An aspartate in a helix of the target, an SOS-response transcriptional repressor, sat where CDR2 and CDR3 of the starting nanobody met. Every structure and outcome described here was computed, not measured in an assay.

Target sequence: MTESIVARNTKRIIDEKCYNKGAIGRKAGYDIKKFSNMLHGRKIITDIDVFNIANALEVEPNELFKE

Starting nanobody, numbered sequentially along the chain: QVQLQESGGGLVMTGGSLRLSCAVSGRTSSNMPMAWFRQAPGKEREFVSGMYERIGLKYSADSVKDRFTISRDKTKNTVYLQMNSLKPEDTAVYYCAATDDSAIDLFLRADFYDYWGQGTQVTVSS

Folding the sequences together gives this model.
Amino acid sequence: MTESIVARNTKRIIDEKCYNKGAIGRKAGYDIKKFSNMLHGRKIITDIDVFNIANALEVEPNELFKE
Amino acid sequence: QVQLQESGGGLVMTGGSLRLSCAVSGRTSSNMPMAWFRQAPGKEREFVSGMYERIGLKYSADSVKDRFTISRDKTKNTVYLQMNSLKPEDTAVYYCAATDDSAIDLFLRADFYDYWGQGTQVTVSS
Repeated sequence: MTESIVARNTKRIIDEKCYNKGAIGRKAGYDIKKFSNMLHGRKIITDIDVFNIANALEVEPNELFKE
Repeated sequence: QVQLQESGGGLVMTGGSLRLSCAVSGRTSSNMPMAWFRQAPGKEREFVSGMYERIGLKYSADSVKDRFTISRDKTKNTVYLQMNSLKPEDTAVYYCAATDDSAIDLFLRADFYDYWGQGTQVTVSS
């Protein structure tokens, strides 16, 4: 089973930049519960979610797929 | 019904260049996640480079990211892999792949992709 690569990289970037997780989730258009579920593998992350998260983090989408 | 046909493989010297092409029929290539995978003898298929234009995604594996570039020609419905500074370890069969699936979190995984070409051999000699 593959761990969510987008969730792993999202958490990494939030930590590296000292961002507030709740603030990033709201900026991406999610309530805190939905965003938390994405980050912990309880919701499927779709193409639209990648777009929203990348924009909120101010990174290119490819940054969410680094191994 | 989506069909993929690779071309452009061959023999090339170390340091050389090749451009692989993937002709797409049945669907517009910009509306699908598209990727190149490769498989060397005795190894599993590995992700090389991919794109999904709808969300601005382009990503290449670390081993090739400064040497290989994925691109698309909208008018020809064709996806390319430009391979520069080739090394013997790049020797493999290269496959073009595509899918209708929106679960893009699986973008790097071979089992994410539903449609595959037959592959084109790239051999890099020293």

That aspartate, target D47, formed a salt bridge with binder R54 and hydrogen bonds with binder Y52 and S102. Nearby, hydrophobic side chains from both loops covered target V50 and F65.

Trial 1 made the binder mutations I55->H + G56->F + R109->T. In CDR2, I55 had rested on target D47 and V50 while G56 grazed P61; in CDR3, R109 had hydrogen-bonded to target T2. When the set was modeled, the complex was greatly destabilized. No reliable binding pose emerged, and no single mutation could be blamed.

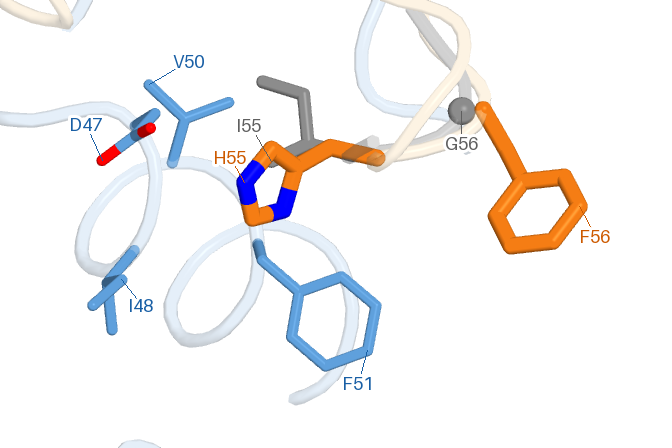
I55->H + G56->F laid onto the earlier pose, with old side chains gray, new ones orange, and target D47, I48, V50 and F51 blue. Only one of the repeated predictions is pictured each time, with dashes for its possible hydrogen bonds; the text follows the consensus of the predictions, so the two can differ.

Trial 2 made A103->R + I104->V in CDR3. A103 had only brushed target I44 and I45, while I104 lay against T46, D47, V50 and F65. The computed verdict was a large gain, and the variant became the current lead. R103 packed against target I44, and V104 kept D47 and V50. Arginine's long aliphatic stem may have covered I44 better, or the smaller valine may have fitted more easily.

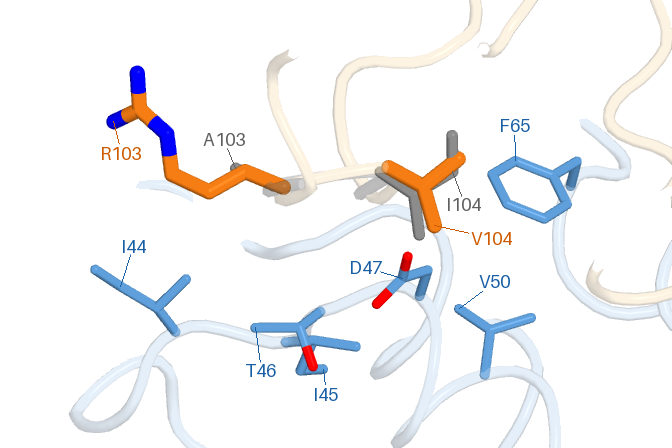
A103->R + I104->V beside target I44, D47, V50 and F65.

Trial 3 made D105->I in CDR3. The aspartate had touched target S4 and V6, hydrogen-bonding to S4 and the backbone of I5 and V6. Carrying isoleucine, the binder was predicted to bind far worse than the current lead. I105 met target S4, V6 and I45, and binder V104 reached F65, but the packing apparently could not repay the lost hydrogen bonds.

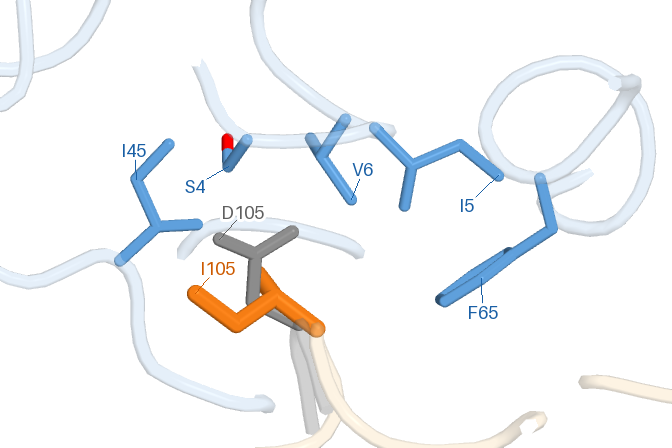
D105->I among target S4, I5, V6 and I45.

Trial 4, R103->Y, replaced the arginine lying on target I44. Judged against the current lead, the variant's predicted hold was looser. Tyrosine touched both I44 and I45 of the target, so the contacts did not explain the loss.

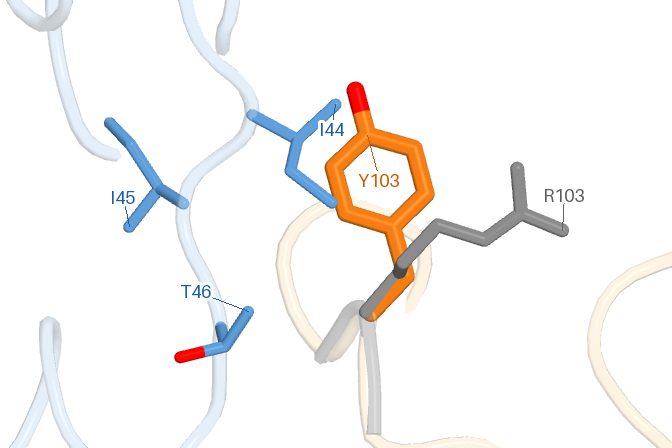
R103->Y beside target I44, I45 and T46.

Trial 5 combined Y52->N + L57->V + S102->G. Y52 had leaned on and hydrogen-bonded to target D47, L57 had covered target P61, N62 and F65, and S102 had paired with the D47 backbone. Were these adopted, the target would be expected to be held far more weakly. The binder could not be placed with confidence. Smaller CDR2 side chains or a more flexible CDR3 could have been responsible.

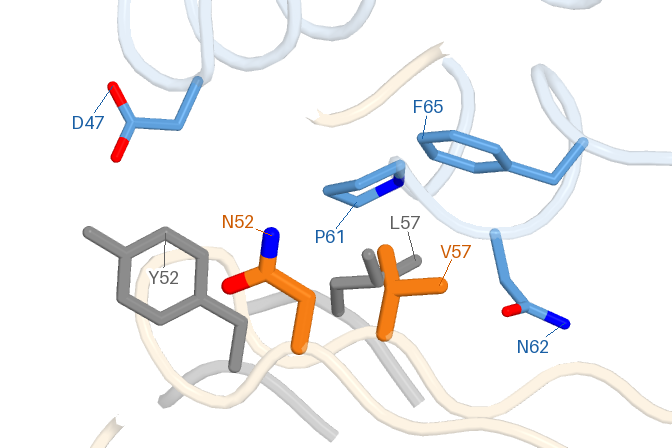
Y52->N + L57->V with target D47, P61, N62 and F65.

Trial 6 made D105->Q, replacing the aspartate bonded to target S4 and the I5 and V6 backbone. When glutamine was modeled, the complex was strongly stabilized, and this became the current lead. Q105 lay against target S4, I44 and I45 and hydrogen-bonded to the I45 backbone through both its main chain and its side chain. A longer, neutral amide probably suited that stretch of backbone. Binder V104 also reached target F65, though it had done so with I105 too.

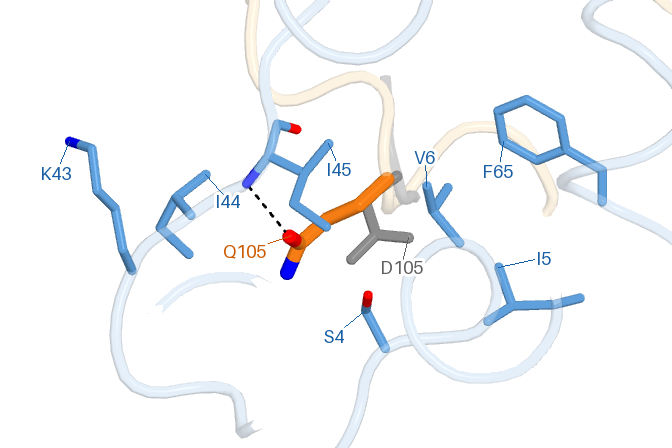
D105->Q among target S4, V6, I44 and I45.

Trial 7 paired S102->I + F107->Y in CDR3, where S102 had bonded to the target D47 backbone and F107 had rested on target F65. The prediction returned a large loss, with no dependable pose. Bulk beside D47 or a hydroxyl against the nonpolar F65 ring might have interfered.

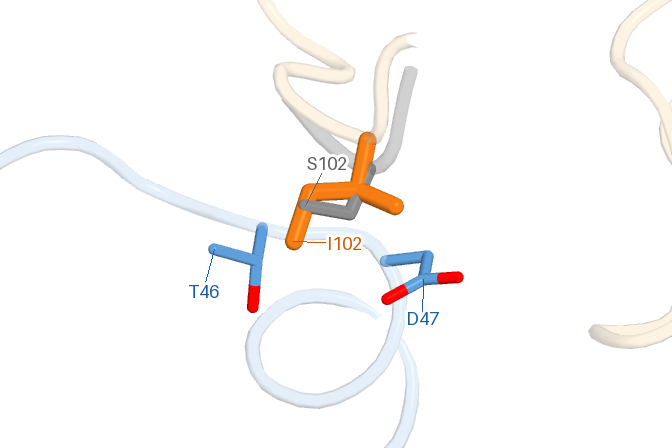
S102->I beside target T46 and D47.

Trial 8 made Y52->G + I55->T + Y59->I in CDR2. Y52 had bonded to target D47, I55 had covered target D47, V50 and F51, and Y59 had lain along target N62, F65 and K66. With these mutations, the binder was predicted to bind far worse than the current lead. T55 and the backbone of binder E53 gained hydrogen bonds to D47, which G52 scarcely reached, and I59 met target P61, N62 and F65. Binder L57 left N62 and F65 for D47 and V50, and S102 lost its backbone bond. Removing the aromatic rings may have let the interface slip.

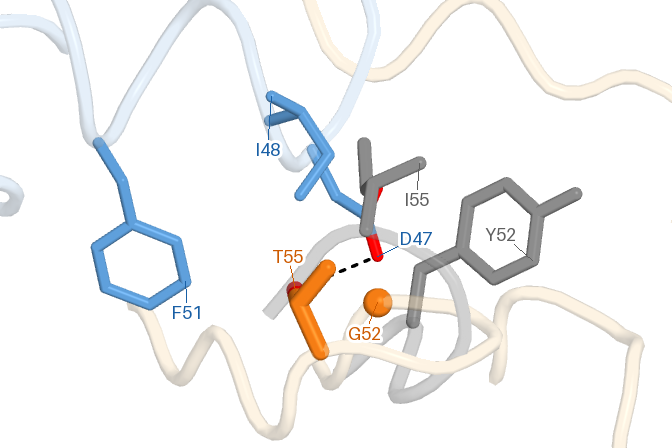
Y52->G + I55->T near target D47, I48 and F51, with the old binder laid onto the new pose.

Trial 9, Q105->S, shortened the residue that touched target S4, I44 and I45 and bonded to the I45 backbone. Compared with the current lead, its modeled grip was much looser. Serine contacted target V6 and I45 without those hydrogen bonds, suggesting that polarity was not enough without glutamine's reach.

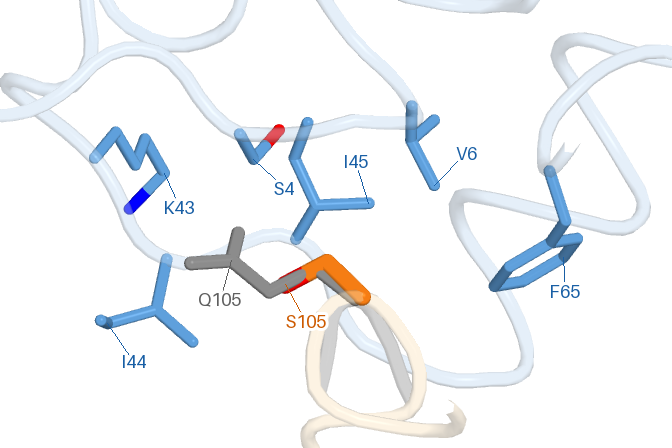
Q105->S among target S4, V6, I44 and I45.

Trial 10 made Y52->S + R103->T + Q105->E, at positions that had engaged target D47, I44 and the I45 backbone, respectively. Adopting them was predicted to weaken the hold greatly, and the binder's placement was uncertain. Glutamate lacks glutamine's side-chain hydrogen-bond donor, but the other mutations could have mattered as much.

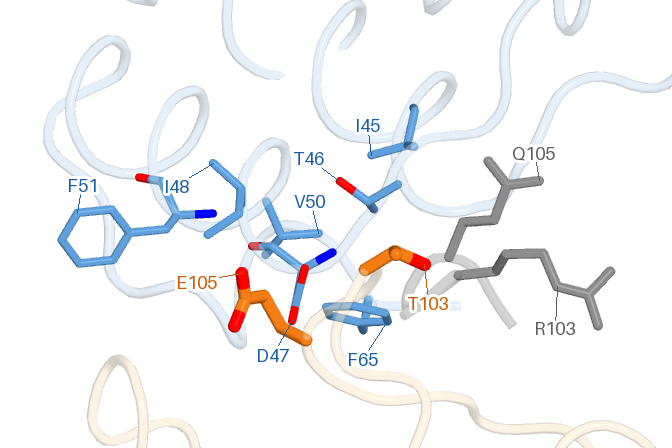
R103->T + Q105->E laid onto the earlier pose, near target I45, T46 and D47.

Trial 11 made I55->Y + V104->R + Q105->S. I55 and V104 had shared target D47 and V50, also touching F51 and F65 respectively, while Q105 had bonded to target I45. In the model, the complex was severely destabilized and had no trustworthy pose. Q105->S had already been costly alone, so any further harm from bulk or charge over V50 remained a guess.

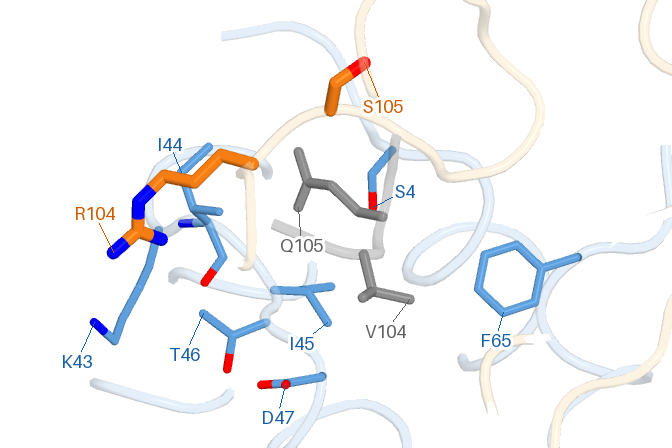
V104->R + Q105->S laid onto the earlier pose, near target S4, I45, D47 and F65.

Trial 12 made G56->N + S102->T + L106->Y. G56 had skimmed target P61, S102 had paired with the target D47 backbone, and L106 in CDR3 had made no lasting contact. The computed verdict was a gain, making this the current lead. N56 hydrogen-bonded to target E60, T102 kept the backbone bond while packing against D47, and Y106 settled on target I44. Each added a contact and could have contributed.

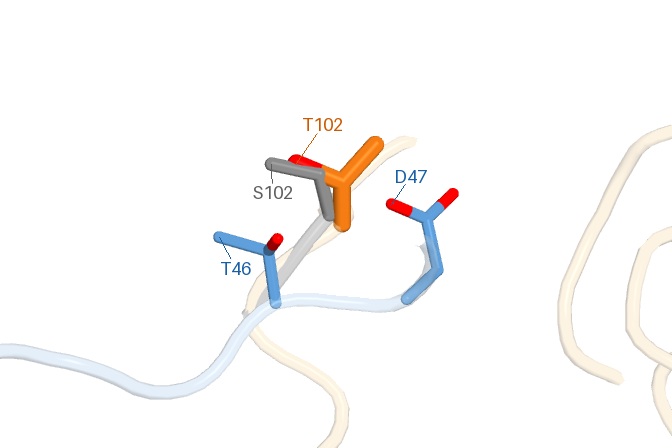
S102->T beside target T46 and D47.

Trial 13 made Y52->D + L57->E, replacing the tyrosine on target D47 and the leucine over target P61, N62 and F65. Carrying both, the binder was expected to bind far worse than the current lead. No credible pose was found. The new carboxylates plausibly faced repulsion from D47 and a poor match with the nonpolar P61 and F65.

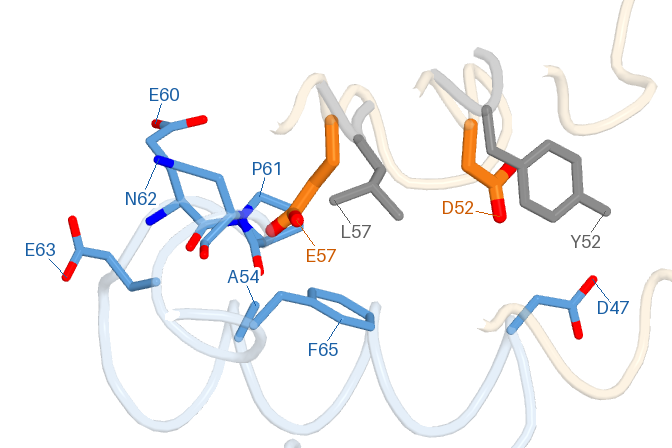
Y52->D + L57->E laid onto the earlier pose, near target D47, E60, P61 and F65.

Trial 14 made T102->N + Q105->V, at residues bonded to the backbone of target D47 and I45, respectively. Against the current lead, the predicted hold was looser. N102 preserved its backbone bond and touched target T46 and D47, whereas V105 met target S4, V6 and I45 without hydrogen bonds. Losing the I45 bonds seemed the likelier cause, though it was not isolated.

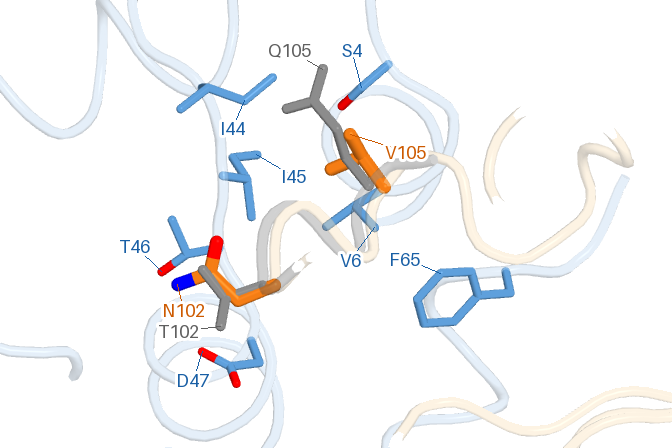
T102->N + Q105->V with target S4, V6, I45, T46 and D47.

Trial 15 made Q105->W + Y106->I + L108->R in CDR3. Q105 had bonded to target I45, Y106 had covered target I44, and L108 had touched target E67. Were the set adopted, the target would be held far more weakly, by prediction. The pose was unresolved; tryptophan may have been too bulky for glutamine's place, among other possible causes.

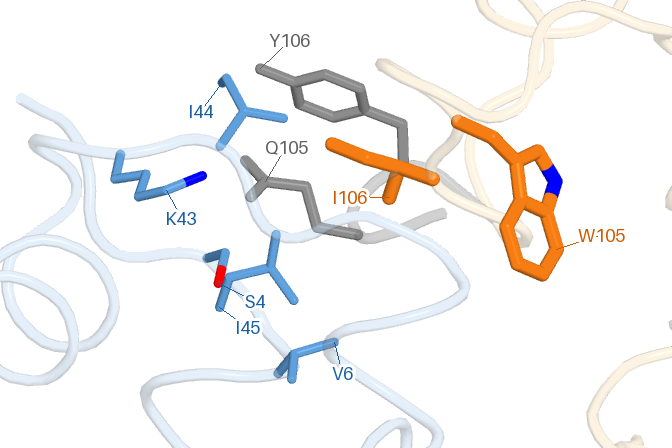
Q105->W + Y106->I laid onto the earlier pose, near target S4, V6, I44 and I45.

Trial 16 made Y52->W + R54->S + Y106->E. Y52 and R54 had held target D47 by a hydrogen bond and a salt bridge, and Y106 had lain on target I44. When these were modeled, the complex was greatly destabilized, with no convincing placement. Stripping D47 of those polar partners was a plausible reason, as was putting a charge beside I44.

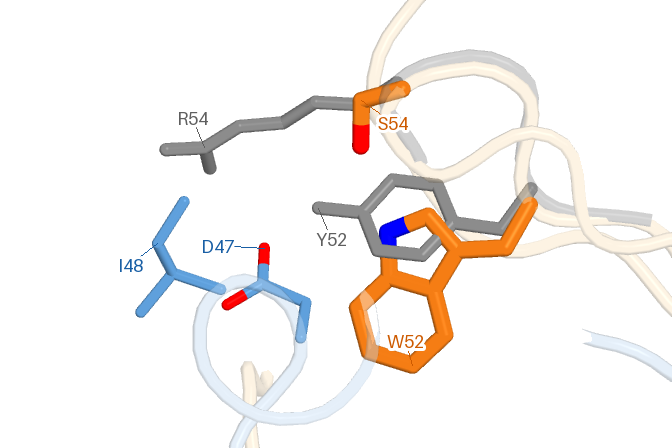
Y52->W + R54->S beside target D47 and I48.

Trial 17 made N56->G + V104->I + Y106->R. N56 had bonded to target E60, V104 had sat on target D47 and V50, and Y106 on target I44. The computed result was a large loss. I104 added target T46 and F65, but G56 only grazed target P61 and R106 found no stable partner. The lost E60 and I44 contacts, or crowding by isoleucine, may have accounted for it.

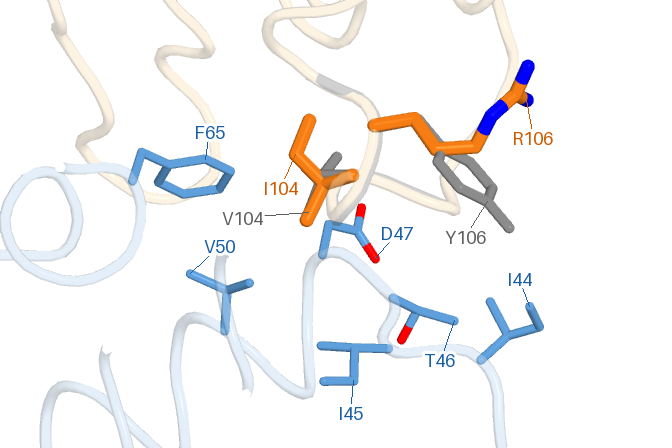
V104->I + Y106->R with target I44, T46, D47, V50 and F65.

The best design overall came from trial 12. It carried G56->N + S102->T + A103->R + I104->V + D105->Q + L106->Y, had a confidently modeled interface, and was predicted to bind far better than the starting nanobody.

Final sequence: QVQLQESGGGLVMTGGSLRLSCAVSGRTSSNMPMAWFRQAPGKEREFVSGMYERINLKYSADSVKDRFTISRDKTKNTVYLQMNSLKPEDTAVYYCAATDDTRVQYFLRADFYDYWGQGTQVTVSS

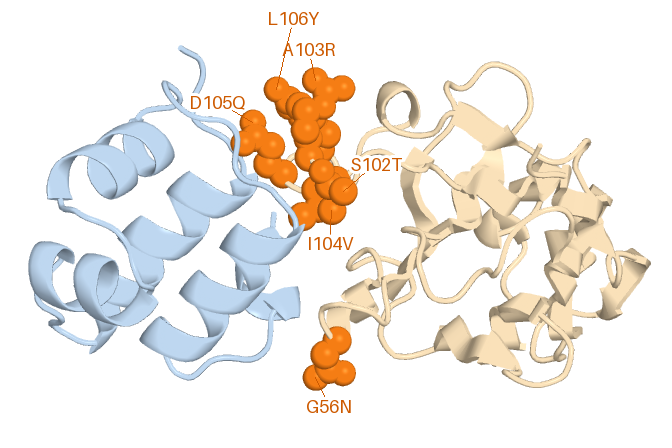
The whole final complex, with the target pale blue, the binder pale orange and side chains that differ from the start as orange spheres.

The predictions favored a binder that surrounded target D47 with polar partners: tyrosine at 52, arginine at 54, and a backbone bond from a small residue such as threonine at 102. They also favored glutamine at binder 105, bonded to the target I45 backbone. This was the only gain traced to a single mutation, and aspartate, isoleucine and serine all fared much worse there.

Around these bonds, the favored design placed aliphatic I55 and V104 over target V50, and hydrophobic L57, Y59 and F107 around target F65. Its R103 and Y106 covered target I44, and its N56 amide reached target E60, although most of these preferences rested on combined mutations. The predictions argued against tyrosine at 103 and against sets that replaced Y52, put acids into CDR2, or brought bulk or charge over target V50. Extra packing alone was no guide, particularly when it came at the cost of hydrogen bonds to the target's backbone.